The target is a CinA C-terminal domain-containing protein: MKKLERLIGKSLREQGLKLALAESCTGGLLSSMITDVAGSSDYFLGSVVAYDNGVKQTELGVKATTLKKYGAVSKETVLEMARGVRKRLQADISAAITGIAGPGGGSHEKPVGLVFIAVSKGRTTEVQRFVFKGGRKSIKKQSAEAALSMLAEALGIKS

The starting binder is a nanobody, numbered sequentially along its chain: EVQLVESGGGLVQPGGSLRLSCAASGFTFNIHPMYWVRQAPGKGLEWVSEINPQGSEIKYPQSVRGRFTISRDNAKNTLYLQMNSLRPEDTAVYYCAKNPPIYYGGIDDPNRLVRGQGTLVTVSS

A model of the two together, with the target as the first chain:
Amino acid sequence: MKKLERLIGKSLREQGLKLALAESCTGGLLSSMITDVAGSSDYFLGSVVAYDNGVKQTELGVKATTLKKYGAVSKETVLEMARGVRKRLQADISAAITGIAGPGGGSHEKPVGLVFIAVSKGRTTEVQRFVFKGGRKSIKKQSAEAALSMLAEALGIKS
Amino acid sequence: EVQLVESGGGLVQPGGSLRLSCAASGFTFNIHPMYWVRQAPGKGLEWVSEINPQGSEIKYPQSVRGRFTISRDNAKNTLYLQMNSLRPEDTAVYYCAKNPPIYYGGIDDPNRLVRGQGTLVTVSS
Repeated sequence: MKKLERLIGKSLREQGLKLALAESCTGGLLSSMITDVAGSSDYFLGSVVAYDNGVKQTELGVKATTLKKYGAVSKETVLEMARGVRKRLQADISAAITGIAGPGGGSHEKPVGLVFIAVSKGRTTEVQRFVFKGGRKSIKKQSAEAALSMLAEALGIKS
Repeated sequence: EVQLVESGGGLVQPGGSLRLSCAASGFTFNIHPMYWVRQAPGKGLEWVSEINPQGSEIKYPQSVRGRFTISRDNAKNTLYLQMNSLRPEDTAVYYCAKNPPIYYGGIDDPNRLVRGQGTLVTVSS
């Protein structure tokens, strides 16, 4: 069990905050890492794995115009995913991940390893862009770990 | 609290080189893009360089391209600027900077950076 997941859980419990997640390329890996902490049901409400664009629209409220204009892997889409899951599950804080884990699906403008991560808490939604290296499983793992780091930072956990 | 501590400035002759360092603490360094900005006497802030969290995407304005190199060491939470072929117009206080928290309730405001105290670089014969 990784130290950061435990610290996030402790902080959420201490602050009385509920967490929700929206995942795409990570396929549930971030949710699995959160639930590896015993007692995570105290603060973790659940997640939506929105792999298909239709699911992003119907389950997370991602706008069709956002997907058409910017694509599924974009700061605009991940922002809407984070806000959408937070609203849908009535959470206090959320994280969302969308990206290109490879080996295919990349382009010149959106290379394999491009990942956007958002954390929404209060009136703030922070979005970050990453270009991770490695194979498909490594990119998924790095994406989930970066999301944990962003969650920890939003909770005021010192690293 | 976010702390950015620049060092490595000094007096150097035209054509010389300096390496600036920035020690970062109080935030998760390896998930943030980082920047160097500078302020010449009596002028506003000028963007000097940008590097993404992984160190794989780097940008420079034309004024320093080919002379300056930004790098980062995520294991040491340190940002660097190698400055070569220095010119008198490079004289400025150089600041290490990161993005502020971003509010996405509406319009994005990308130009408000969090800066350190700066380190003075003087290029003079």

Every structure and binding outcome described here comes from computational prediction, and none has been measured.

The first trial makes the edit H32Y in the binder's CDR1, where the histidine hydrogen-bonds to target Q128 and E153 and rests against the latter. Predicted affinity decreases sharply. The variant has no reliable placement on the target. Tyrosine is probably too long to reproduce the bonds of the compact imidazole ring.

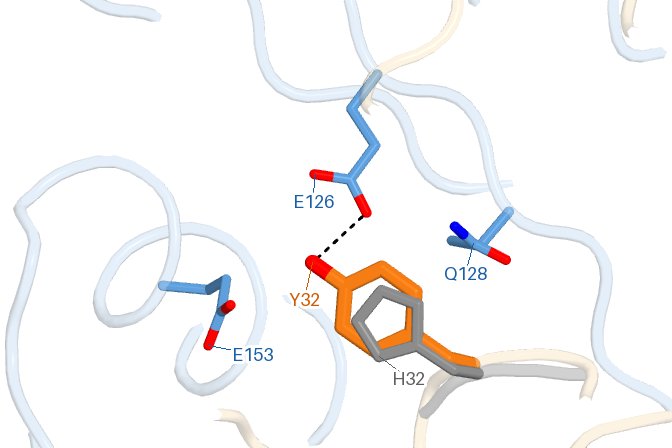
H32Y is shown with the old side chain in gray, the new one in orange and target E126, Q128 and E153 in blue. Only one of the repeated predictions is pictured each time, with dashes for its possible hydrogen bonds; the description keeps to bonds found in a majority of the models.

In CDR3, G105L replaces a glycine that has no consistent contact with the target. Predicted affinity is essentially unchanged, and the starting design remains the current lead. The leucine lies against target K75, but covering part of a flexible lysine apparently adds little.

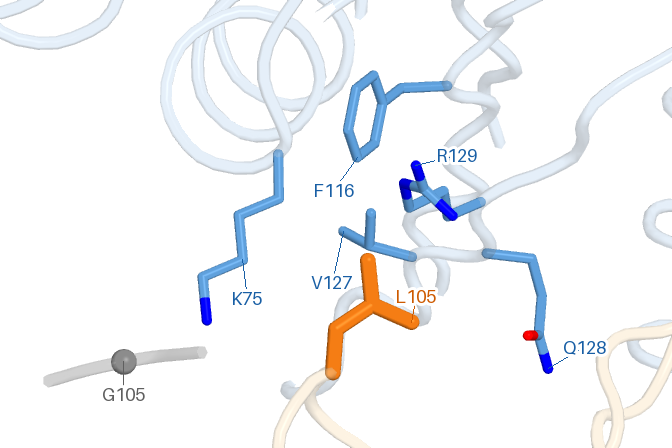
G105L is shown with target K75, F116, V127, Q128 and R129, the old binder overlaid on the new pose.

The edit N99D changes another CDR3 residue that lacks a regular partner. Predicted affinity increases, and this variant becomes the current lead. The aspartate hydrogen-bonds to target Q128, although it also sits near the negative charge of target E126. A carboxylate is a good acceptor for a glutamine amide, and that bond plausibly outweighs the repulsion.

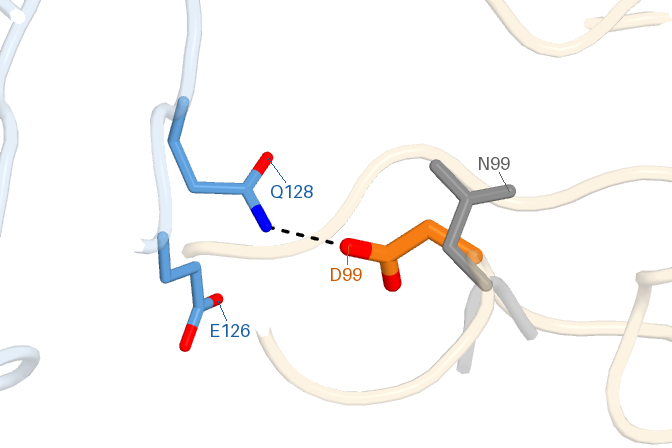
N99D is shown with target E126 and Q128.

In CDR2, N52Y alters an asparagine that only grazes target V131. The result is a large decrease in predicted affinity. No dependable bound arrangement emerges, perhaps because there is too little room here for an aromatic ring.

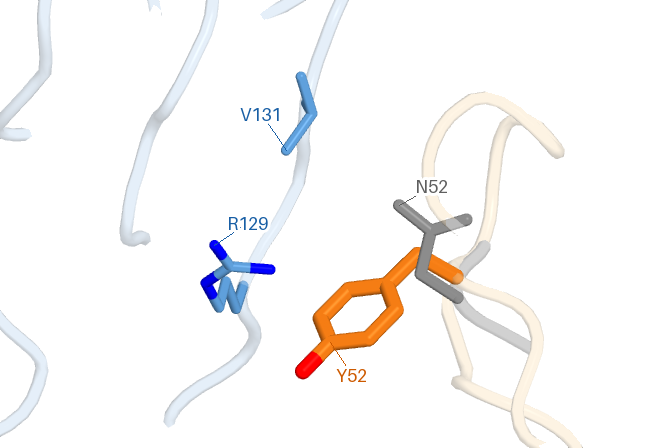
N52Y is shown with target R129 and V131.

The edit P33R replaces a CDR1 proline in faint contact with target Q128. Predicted affinity decreases, so the proline stays. The arginine lies close to target R129, and in this design the meeting of two positive charges may go uncompensated.

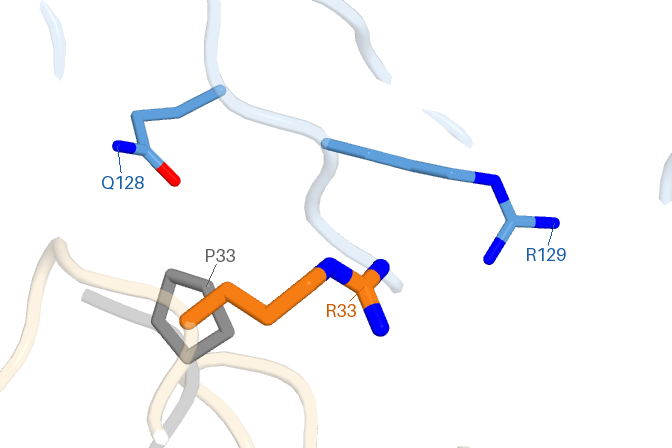
P33R is shown with target Q128 and R129.

With D99E, the binder aspartate that bonds to target Q128, near target E126, grows by one methylene group. Predicted affinity decreases steeply. The complex can no longer be modelled with confidence. Since the charge is the same, the benefit of aspartate seems to depend on exactly where its carboxylate sits.

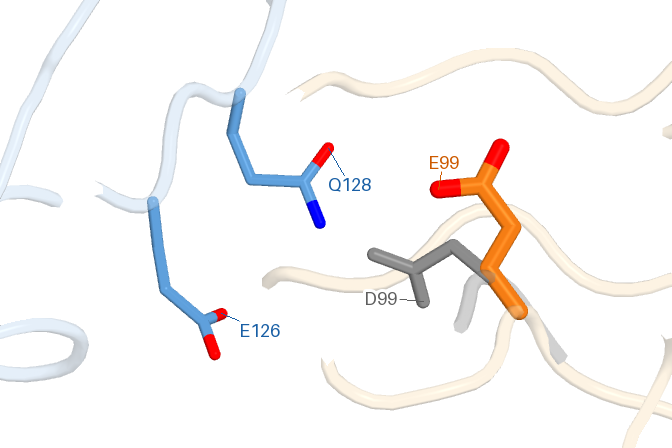
D99E is shown with target E126 and Q128.

The next trial, N30R, changes a CDR1 asparagine with no persistent target contact. There is a large decrease in predicted affinity, and the binder's placement becomes uncertain. The contacts do not explain this loss, though the asparagine may help shape its loop.

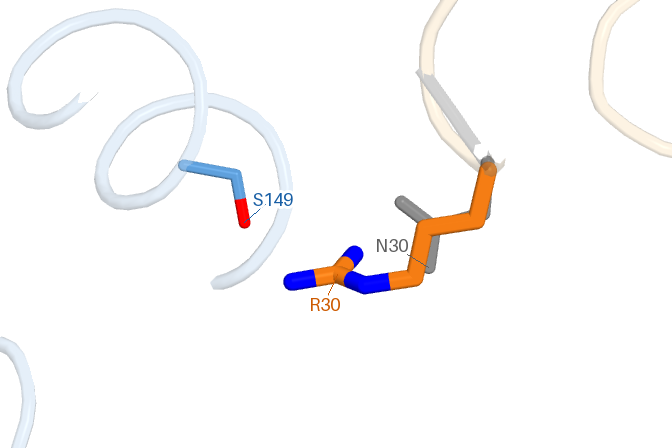
N30R is shown with target S149, the variant overlaid on the earlier pose.

One trial combines S56V in CDR2 with G106D in CDR3. The serine brushes target V131 and K133, and the glycine brushes target K75. Predicted affinity decreases greatly, leaving no trustworthy pose to inspect. A branched valine could crowd the interface, or aspartate could disfavor a backbone shape that glycine allows, but the two effects cannot be separated.

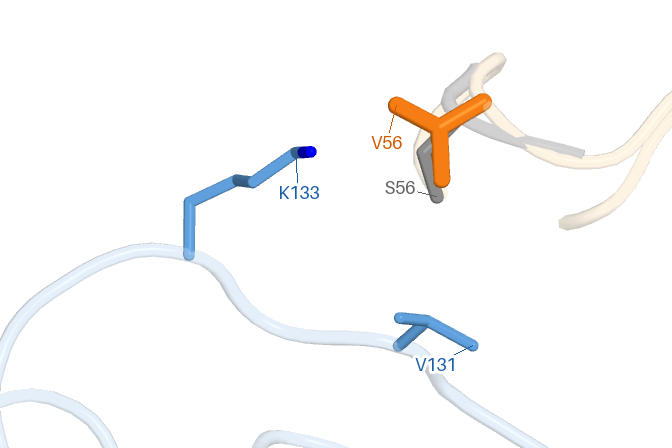
S56V is shown with target V131 and K133.

Another pair, D99N and I102D, moves a negative charge along CDR3. Beforehand, binder D99 bonds to target Q128 and binder I102 leans on target T124. Predicted affinity decreases. The restored asparagine loses the bond to Q128, while D102 still touches T124 and adds a backbone hydrogen bond with target E126. Binder Y104 also gains one with target K75. Undoing the helpful N99D probably contributes to the loss, and the new bonds do not make up for it.

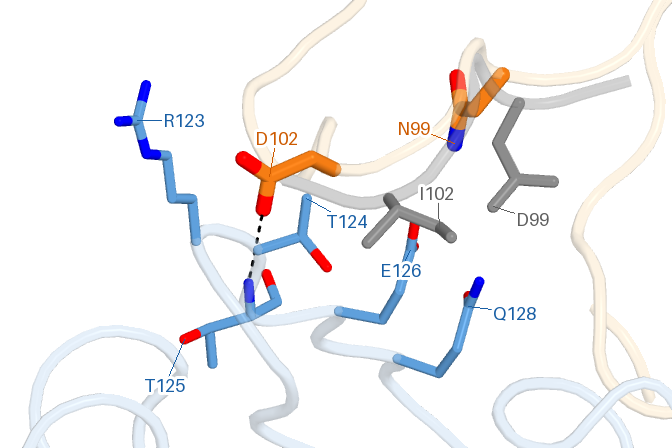
I102D and D99N are shown with target R123, T124, T125, E126 and Q128.

Also in CDR3, Y103L replaces a tyrosine that lightly touches target T125. This brings a decrease in predicted affinity. The leucine makes only glancing contact with target V127. Such slight contacts explain little, but the longer, flatter tyrosine may suit the surface of this strand better.

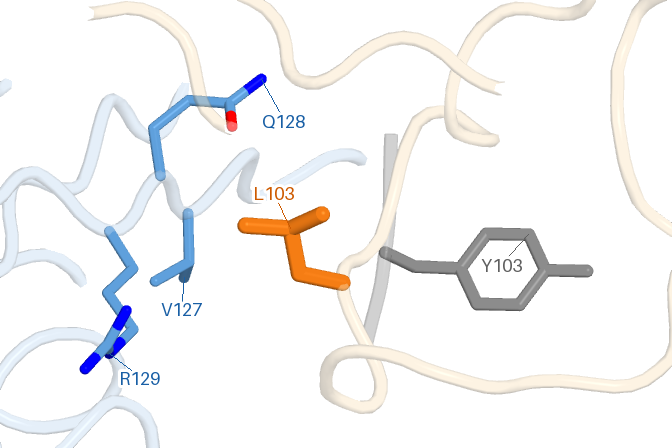
Y103L is shown with target V127, Q128 and R129, the old binder overlaid on the new pose.

The edit P33A returns to the binder proline that skims target Q128. Predicted affinity holds about level, and the edit is not kept. The pose shifts as alanine, which has the backbone NH that proline lacks, forms a backbone hydrogen bond with Q128. Binder H32 now bonds to and rests on target E126, and binder P101 takes over from I102 against target T124. Binder D99 leaves the repulsion of E126 but loses its bond to Q128, so gains and losses appear to cancel.

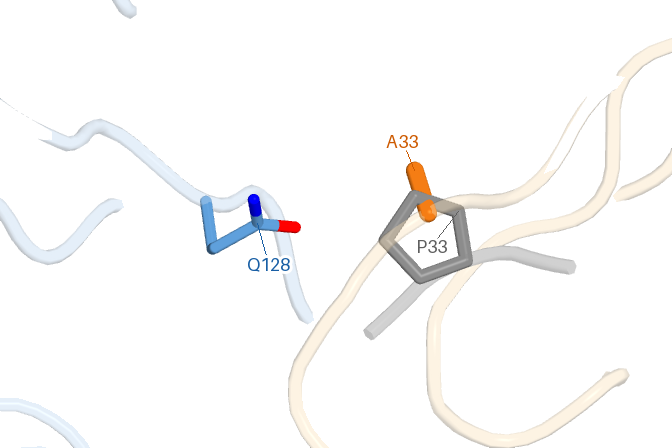
P33A is shown with target Q128.

In CDR1, I31L changes an isoleucine nestled between F130 on the target's strand and A146, S149 and M150 on its helix. Predicted affinity decreases sharply, and no convincing pose remains. Leucine has the same size and similar hydrophobicity, which suggests that this patch is sensitive to where the side chain branches.

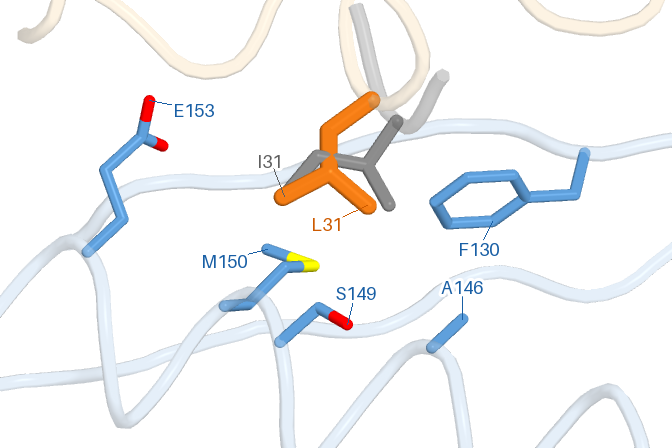
I31L is shown with target F130, A146, S149, M150 and E153.

The edit I31A trims the same side chain, seated on the same patch, to a methyl group. Again the decrease in predicted affinity is large, with no reliable placement. Alanine presumably leaves the space unfilled, so both replacements point to a need for isoleucine's particular shape. The current lead still carries only N99D.

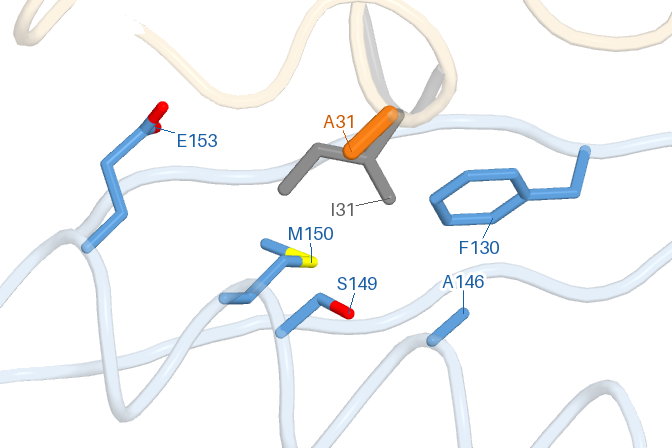
I31A is shown with target F130, A146, S149, M150 and E153, the variant overlaid on the earlier pose.

The edits P101G and G105S come together in CDR3. In the current lead, the proline has no lasting target contact and the glycine just reaches target K75. Predicted affinity increases, and both edits are carried forward. Binder G101 forms a backbone-to-backbone hydrogen bond with target V127, while S105 has no steady partner. Binder Y103 settles against target R129, binder D99 is no longer close to target E126, and binder I102 leaves target T124. Removing the proline ring may let the loop pair with the target's strand, although neither edit is tested alone.

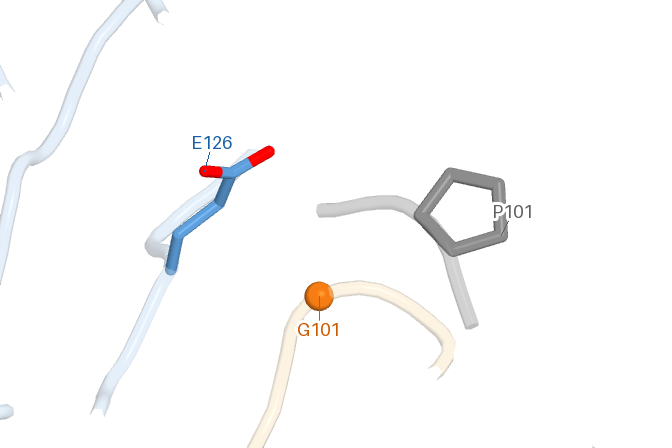
P101G is shown with target E126.

On this new background, P33R is tried again, replacing the proline that still grazes target Q128. Predicted affinity increases, and the variant becomes the current lead. The arginine again lies near the like charge of target R129, but binder Y103 now gains a backbone hydrogen bond with target K75. The arginine's own contacts do not explain the reversal. The altered CDR3 may accommodate it differently, so that an edit which was costly before now helps.

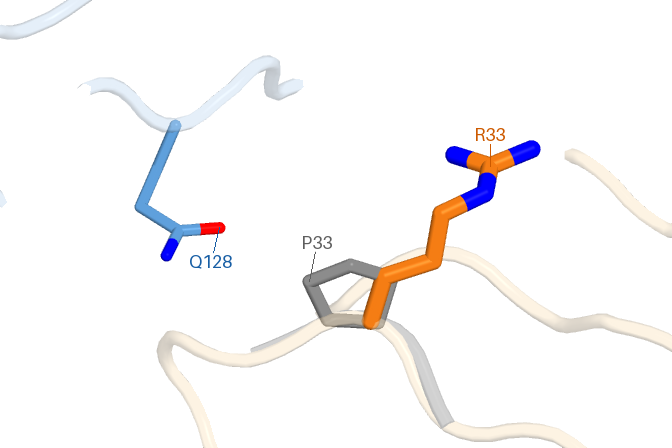
P33R is shown with target Q128.

The best design overall carries P33R, N99D, P101G and G105S. Its interface is modelled with confidence, and its predicted affinity is far above that of the starting design.

Its sequence is: EVQLVESGGGLVQPGGSLRLSCAASGFTFNIHRMYWVRQAPGKGLEWVSEINPQGSEIKYPQSVRGRFTISRDNAKNTLYLQMNSLRPEDTAVYYCAKDPGIYYSGIDDPNRLVRGQGTLVTVSS

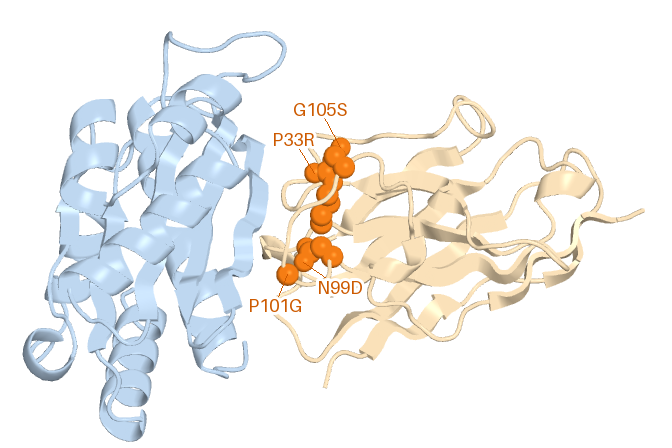
The final complex is shown with the target in pale blue, the binder in pale orange and the side chains that differ from the start as orange spheres.

The predictions favor a binder that follows the target's strand from V127 to F132 while holding the neighboring helix. In CDR1, they call for isoleucine at 31 against target F130, S149 and M150, and histidine at 32 bridging target Q128 and E153, with the backbone of binder T28 also bonding to E153. In CDR2, P53 and Q54 cover target F130, S56 bonds to the backbone of target V131, and E57 forms a salt bridge with target R129, though no trial isolates these four.

In CDR3, the predictions favor a short carboxylate at 99 for target Q128, glycine at 101 (tested together with serine at 105) for backbone pairing with target V127, and tyrosine at 103, which also pairs with V127 and lies against R129. Arginine at binder position 33 is favored only with this remodelled loop. The changes to avoid are reshaping or shrinking binder I31, lengthening D99, putting the bulkier residues tried here at 30, 32 or 52, exchanging Y103 for leucine, and combining S56V with G106D.